# Redesigning a minibinder against 2-deoxy-D-gluconate 3-dehydrogenase

Our target is 2-deoxy-D-gluconate 3-dehydrogenase: MAASLFDLTRKTALVTGATKGIGQAMAVALAEAGADVIIIKGFSPENNTREAIEKAGRKCFSYQCNLGDKAAVARLISTVTAEHKNIDILVNAAGIQHRCDAENFPLEAYEDIMQVNLSATFTLCRDMGKYWIEHNMHDRKIINVASLCTFFGSVRIPAYSMSKGGVGQLTKALSNEWASKGINVNAIAPGYIATDMIRDTVTGDPMYLKSITDRIPAGHWGNPEDLKGPTVFLASRASAYITGEILTVDGGYHGR

We start from this minibinder: MRWDDFSEEQKQQLRDAAGEDNTELFKDVLNAYGDLVEEPTEENKEKHKRLAEEFIKKSQGDI

Predicted starting complex, target first:
Amino acid sequence: MAASLFDLTRKTALVTGATKGIGQAMAVALAEAGADVIIIKGFSPENNTREAIEKAGRKCFSYQCNLGDKAAVARLISTVTAEHKNIDILVNAAGIQHRCDAENFPLEAYEDIMQVNLSATFTLCRDMGKYWIEHNMHDRKIINVASLCTFFGSVRIPAYSMSKGGVGQLTKALSNEWASKGINVNAIAPGYIATDMIRDTVTGDPMYLKSITDRIPAGHWGNPEDLKGPTVFLASRASAYITGEILTVDGGYHGR
Amino acid sequence: MRWDDFSEEQKQQLRDAAGEDNTELFKDVLNAYGDLVEEPTEENKEKHKRLAEEFIKKSQGDI
């Protein structure tokens, strides 16, 4: 009975950002729960996401799309739905980052971040939602990857903070419009993940490693695997009455 | 913070994230970063930068 609430058998999920990190863990978790998975990849070398999905006994399909390219993003949903008529779940997990003092922040990096993190997310949500509504499809789920920066800005990442604040408001706005149409729109806000600590140490951002580590109530950073349960929860009927939610998965950091 | 300030759980998370072959170099980068934060001299800045560049080269863009 409880297991059936999380069962994704006969569901199909479309996942961006699925070739590494959090997005990979999310895609694999959906397959482990029973969904077939369509992954969106850039031009990067192939990784183990397909293998893990197929090892779970599910089908993996892939499409190539540069989310920094507006025209490519505008065509993506119609391309996928031409071959896959029944997509149940959309996961927007792609994202990019650039760290720089705000007064020196390059406008090109700002524009890239806004396009990949926010504009592409909006376009894919809009186009998937339009397809679902026009075909009178219900019990559909959107999961956006937000951030703790959805709730508060952080030093040296003004563009990222703007983009993730935007994802939070987009999630709420689309939930308000689409909940009565059988589409739930939610977000996951990950906390500090161990790979973030590697990157910050290597880039020599001197400010916050100790401070951040000391402020996580769980006493440790997250791993990509910590997003698996929350993803299946928000994708399944276990969350049927949840929409417009930005769920923090952060070891207690935001709840302090 | 330096490597020895982390719990064994945190150390394992860092080993997994850095990769098995790169962990010892990452420890050096982390300790140089800790030295730089505690005492922001040009010498400590240059040491951290050199070790970080070496780590990046060894990782071959896996970052």

Every structure and every change in binding here is a computer prediction, with nothing measured at the bench.

## A18D

The predicted interaction between the target and our first candidate, A18D, suffers badly. Ala18, on the binder's first helix, only grazes the target's Ile198. With aspartate, no reliable bound arrangement emerges, perhaps because a charge sits poorly beside that hydrophobic side chain.

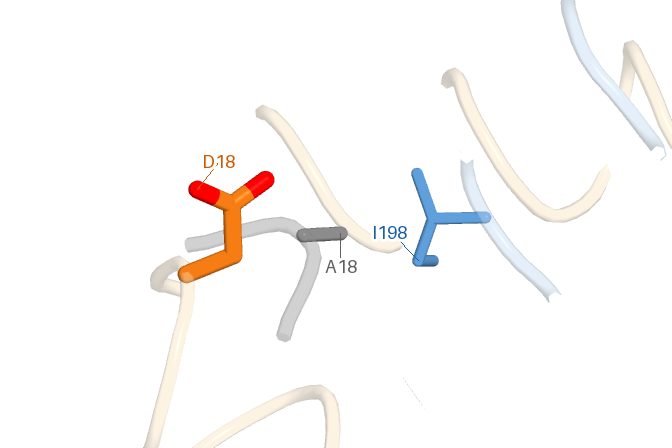
A18D is overlaid beside the target's Ile198, with the old side chain gray, the new one orange and the target blue. Throughout, dashed lines are the polar contacts of just the one model drawn; the text counts only contacts that most of the models share.

## I63W

With I63W, the binder's predicted hold on the target loosens. Ile63 ends the binder's tail and brushes the target's Val202. The tryptophan candidate cannot be placed with confidence, and so faint an original contact does little to tell us why.

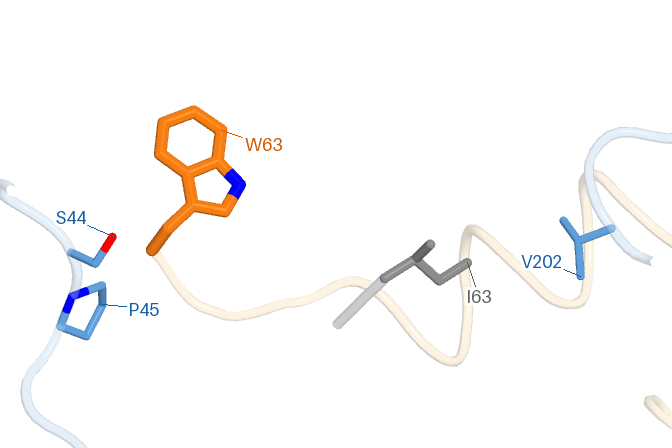
I63W is overlaid near the target's Ser44, Pro45 and Val202.

## F26D

With F26D, computed binding comes out far weaker than for the parent sequence. Phe26, on the binder's second helix, rests against the target's Ile198 and Thr201. Aspartate leaves the binding position uncertain, probably because a short, charged group cannot replace a broad nonpolar ring.

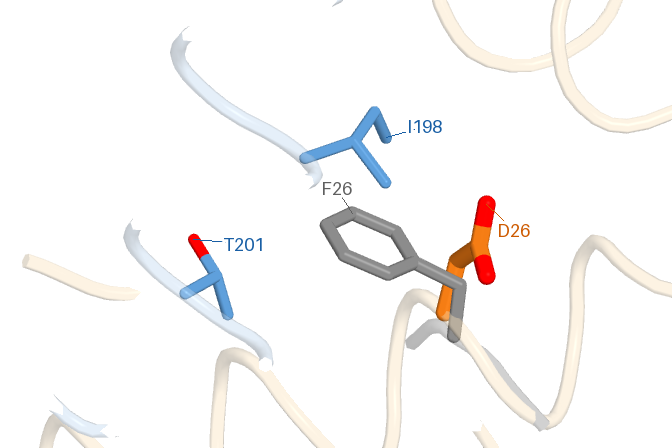
F26D is overlaid beside the target's Ile198 and Thr201.

## E9F

The E9F candidate is predicted to engage the target about as strongly as the parent sequence does. In the binder's first helix, phenylalanine lies against the target's His220 just as glutamate does, and the binder's Val29 now reaches the target's Val202. The negative charge seems dispensable, but we keep the parent sequence.

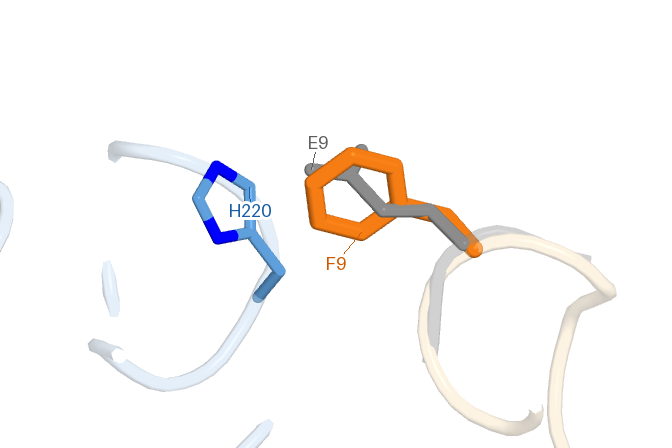
E9F is shown with the target's His220.

## Y33V

Following Y33V, the modelled complex is about equally stable. Tyr33, on the binder's second helix, covers the target's Gly204, Asp205 and Pro206. Valine keeps only the proline, while the binder's Gln13 and Val37 gain packing on the target's Asn223 and Met207, respectively. The ring appears optional, though we leave it in for now.

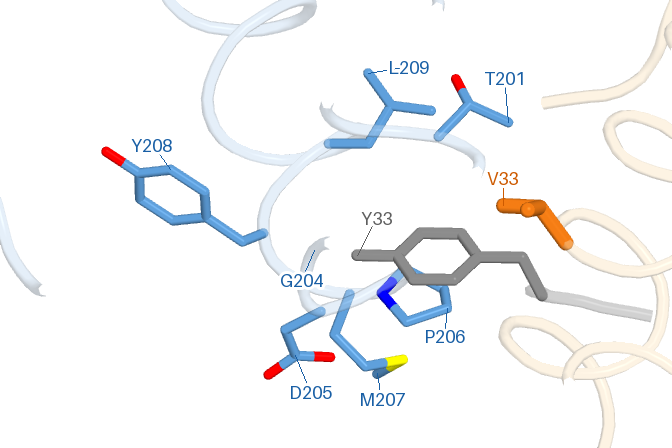
Y33V is shown with the target's Thr201 and the stretch from Gly204 to Leu209.

## Q13E

The predicted interaction suffers greatly with Q13E. Gln13, on the binder's first helix, lies against the target's Trp221 and hydrogen bonds to both its backbone and Asn223. Glutamate gives no dependable model of the complex. It has nearly the same shape, so the likely problem is trading a hydrogen bond donor for a negative charge.

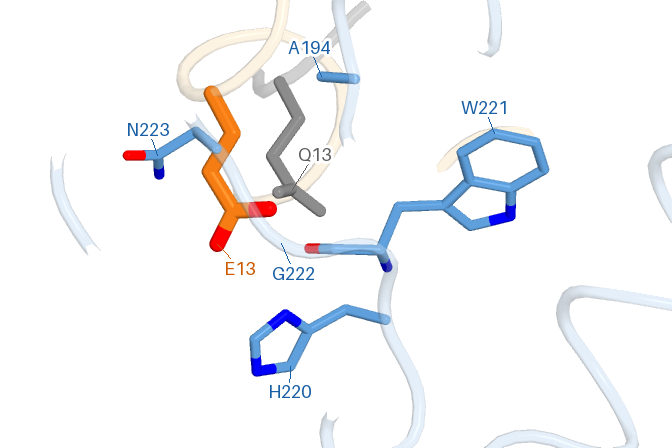
Q13E is shown with the target's Ala194, His220, Trp221, Gly222 and Asn223.

## Q13R

With Q13R, the predicted hold loosens. Arginine can donate hydrogen bonds, and it keeps the one to the target's Trp221 backbone. But it merely touches His220 and Asn223, giving up the Asn223 hydrogen bond and the packing on Trp221. New contacts from the binder's Val29 and Tyr33 apparently cannot compensate.

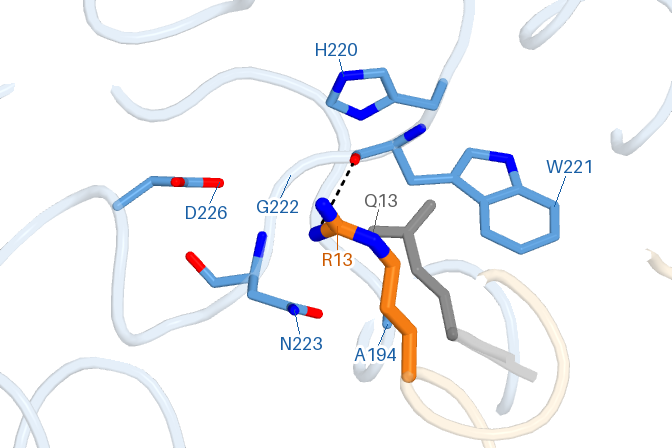
Q13R is shown with target residues including His220, Trp221 and Asn223.

## A17S

With A17S, computed binding comes out much weaker than for the parent sequence. Ala17, on the binder's first helix, nestles among the target's Ala194, Thr195 and Ile198. Serine adds just a hydroxyl, yet the candidate finds no convincing placement. Presumably this snug site cannot accommodate or satisfy a polar group.

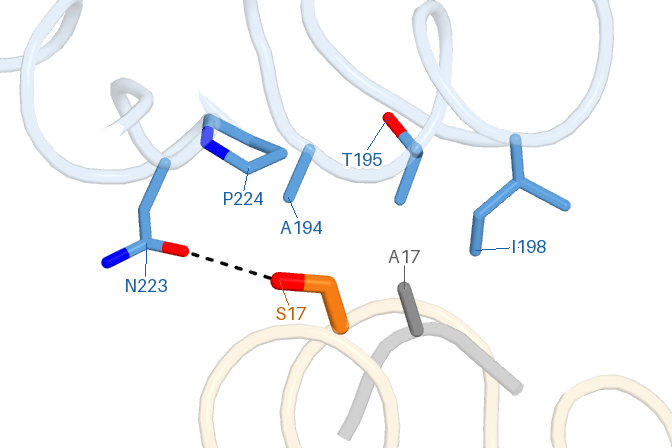
A17S is shown with target residues including Ala194, Thr195 and Ile198.

## L30I + Y33I

The L30I + Y33I candidate is predicted to engage the target far less strongly than the parent sequence does. On the binder's second helix, Leu30 meets the target's Thr201 and Tyr33 covers Gly204 through Pro206. With two isoleucines, the bound arrangement becomes uncertain. Branching close to the backbone may disturb the helix or its fit. Since position 33 tolerates the similarly branched valine, we might suspect position 30, but neither change is tested alone.

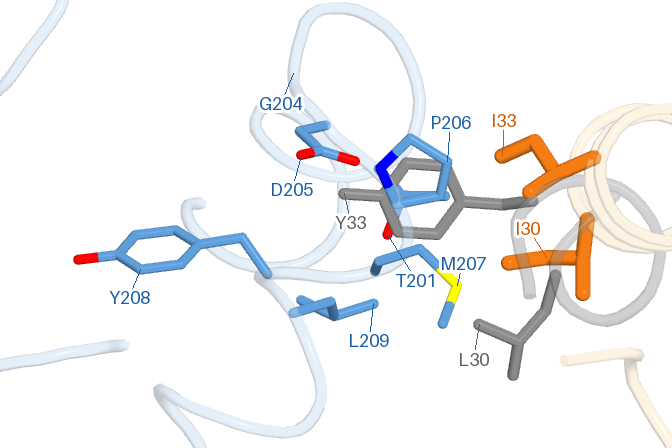
L30I + Y33I is shown with the target's Thr201 and Gly204 through Leu209.

## G61F

Following G61F, the modelled complex is more stable. Gly61, in the binder's tail, has no lasting contact with the target. Phenylalanine lays a ring across the target's Thr195, Ile198 and Arg199, while the binder's Val29 gains the target's Val202 and its Ile63 gains Thr203. The ring probably anchors the tail by covering nonpolar surface. This becomes our parent sequence.

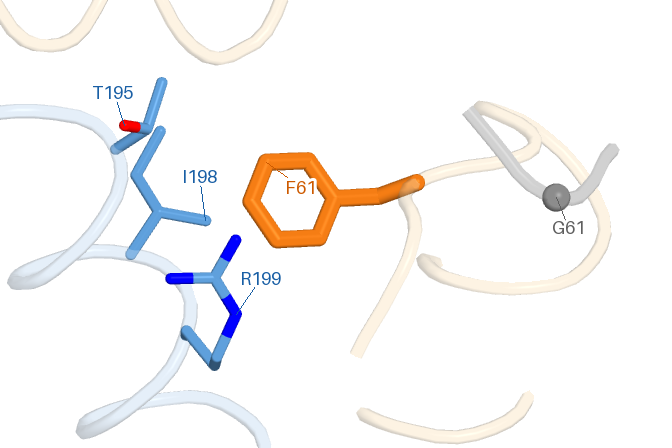
G61F is shown in overlay with the target's Thr195, Ile198 and Arg199.

## E9Y

The predicted interaction benefits from E9Y. In the current parent sequence, the binder's Glu9 both touches and hydrogen bonds to the target's His220. Tyrosine keeps only the packing. A ring may suit histidine well, but phenylalanine makes no difference in the earlier background, so the contacts leave this gain unexplained. We carry E9Y forward alongside G61F.

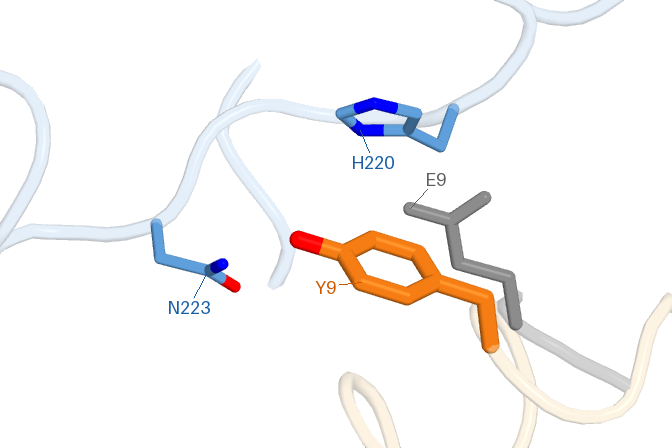
E9Y is shown with the target's His220 and Asn223.

## F6Y

With F6Y, the predicted hold is essentially unchanged. Either ring, in the binder's opening loop, sits against the target's Met197 and Trp221, so the hydroxyl seems to add little. Elsewhere, the binder's Asp62 gains a backbone hydrogen bond to the target's Arg199, and its Gln10 loses touch with His220. We keep phenylalanine.

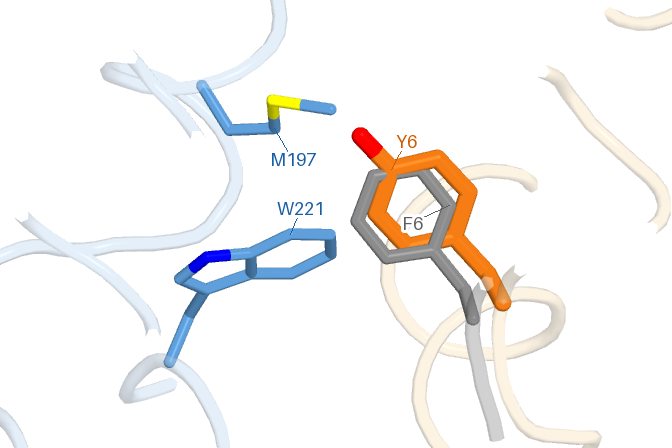
F6Y is shown with the target's Met197 and Trp221.

## Q10V

With Q10V, computed binding comes out far weaker than for the parent sequence. Gln10, on the binder's first helix, lies along the target's His220 and Trp221. The shorter valine meets His220 and Met197 instead, and the binder's Phe6 and Leu14 also come away from Trp221. Glutamine's reach may help hold this whole cluster around the tryptophan.

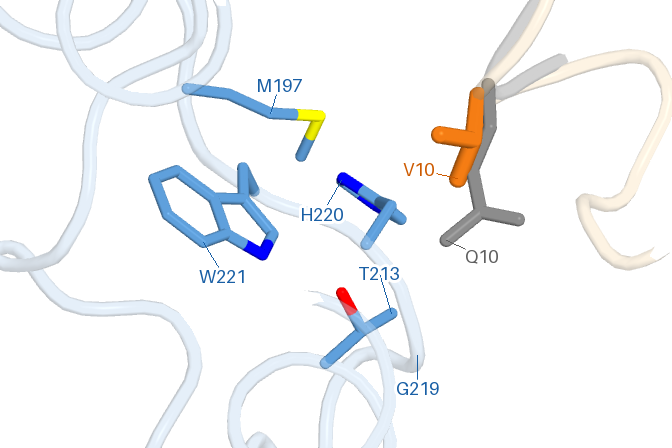
Q10V is shown with target residues including Met197, His220 and Trp221.

## Q13R + K47R

The Q13R + K47R candidate is predicted to engage the target much less strongly than the parent sequence does. Position 47, on the binder's third helix, makes no consistent target contact with either side chain. Arg13 hydrogen bonds to the target's His220 in place of Trp221 and Asn223. The binder's Gln10 shifts toward the target's Gly219 and, like Phe6 and Leu14, loses Trp221. Arg13 is the likelier cause, given its earlier result, though K47R is never tested alone.

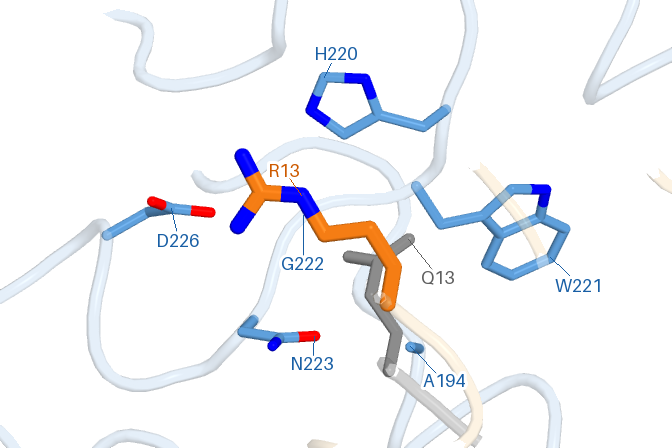
Q13R is shown with target residues including His220, Trp221 and Asn223.

## L14I + Y33L

Following L14I + Y33L, the modelled complex is more stable. On the binder's first helix, Ile14 keeps leucine's contacts with the target's Met197 and Trp221. On the second, Leu33 retains the target's Thr201, Gly204 and Pro206, but gives up tyrosine's packing on Asp205 and Leu209 and its hydrogen bonds to the Asp205 and Pro206 backbone.

Meanwhile, the binder's Phe26 and Leu30 both reach the target's Met197, although its Val29 leaves Val202. Closer nonpolar packing around the methionine may explain the gain, but we cannot credit either change alone. Both join the parent sequence.

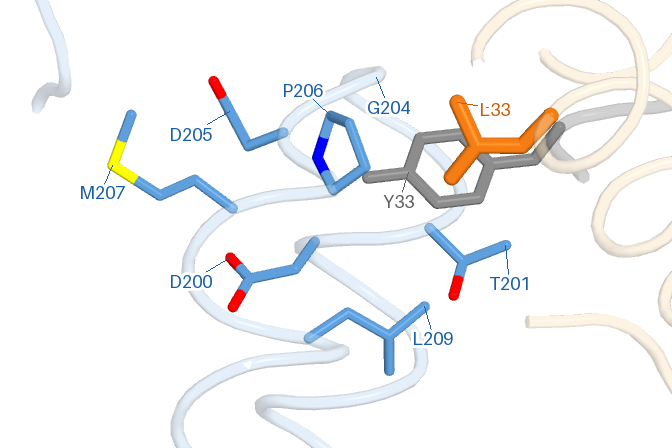
Y33L is shown with target residues including Thr201, Gly204, Asp205 and Pro206.

## Q13N

The predicted interaction suffers severely with Q13N. Asparagine offers glutamine's amide on a chain one carbon shorter. It still hydrogen bonds to the target's Asn223 but no longer reaches Trp221, and the binder's Met1 and Leu30 lose the target's Thr213 and Met197, respectively. Length seems to matter here as well as chemistry.

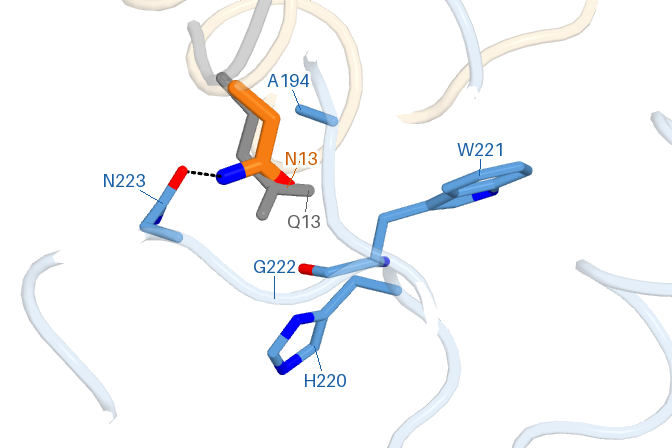
Q13N is shown with the target's Ala194, His220, Trp221, Gly222 and Asn223.

## Q13Y + A17S

With Q13Y + A17S, the predicted hold loosens greatly. Tyr13 lies on the target's Ala194 and Asn223 through Glu225, without glutamine's hydrogen bonds, and Ser17 loses alanine's steady contacts. The binder's Tyr9 finds the target's Asn223 and Asp226, but its Phe6 and Ile14 leave Trp221, and Ile14 also leaves Met197. The first helix appears displaced. A17S is damaging by itself, so we cannot tell how much the tyrosine adds.

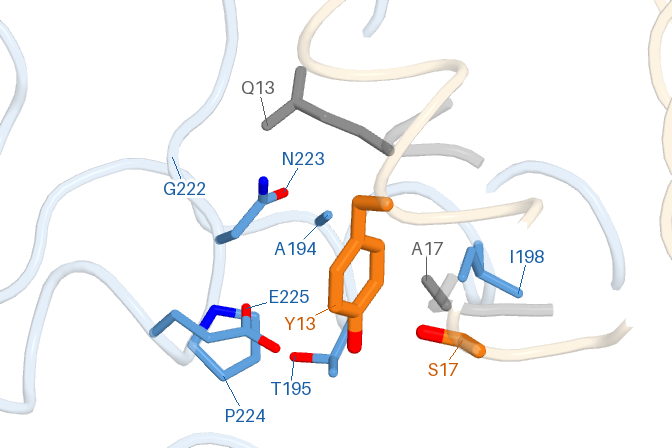
Q13Y + A17S is shown with target residues including Ala194, Thr195, Ile198 and Asn223.

## L30A

With L30A, computed binding comes out far weaker than for the parent sequence. The binder's Leu30 spans the target's Met197 and Thr201, whereas alanine only skims Thr201. Contacts shift further away too: the binder's Met1 loses the target's Lys210 and Thr213, and its Phe6 trades Trp221 for Leu209. Leucine probably fills a space that keeps the binder seated.

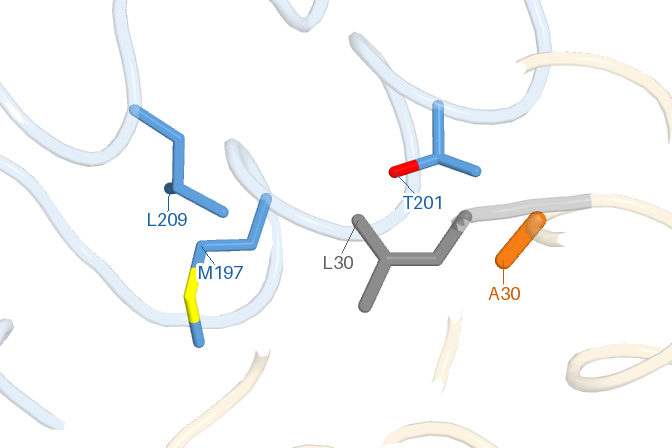
L30A is shown with the target's Met197, Thr201 and Leu209.

## What this target wants from a binder

Our best design combines E9Y + L14I + Y33L + G61F. Its interface is modelled with confidence, and it is predicted to bind far better than the starting design.

Here is its sequence: MRWDDFSEYQKQQIRDAAGEDNTELFKDVLNALGDLVEEPTEENKEKHKRLAEEFIKKSQFDI

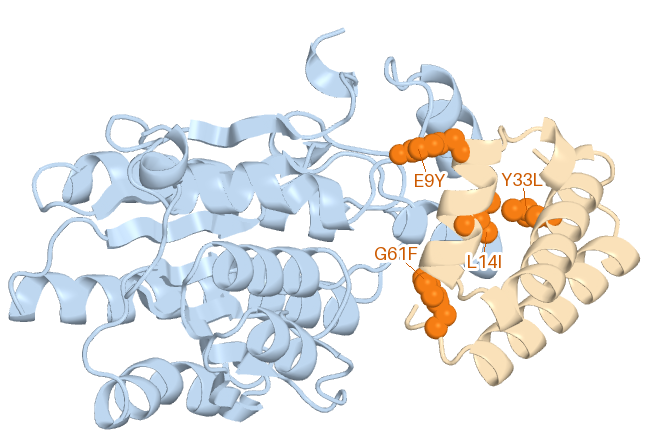
The final complex shows the target in pale blue, the binder in pale orange and the changed side chains as orange spheres.

The predictions favor a binder that covers two neighboring patches. Around the target's His220, Trp221 and Asn223, they favor glutamine at binder position 13, whose length and amide let it hydrogen bond to both Trp221 and Asn223. Around it, they favor Gln10, an aromatic ring at position 6, tyrosine at 9 and a branched hydrophobic side chain at 14.

Along the target's helical stretch from Ala194 to Thr203, they favor nonpolar side chains of matching size: a small alanine at binder position 17, phenylalanine at 26, leucine at 30 and an anchoring phenylalanine at 61. Position 33 is more forgiving, with leucine favored in the company of Ile14. The binder's His48, Ala52, Phe55 and Ile56 also meet this stretch, but remain untested.

The predictions argue against negative charge or a buried hydroxyl beside the target's Ile198, against tryptophan at binder position 63, against shortening Gln10 or Leu30, and against every replacement tried for Gln13. Above all, they favor adding nonpolar contact at the edge of the interface while leaving the cluster around the target's Trp221 intact.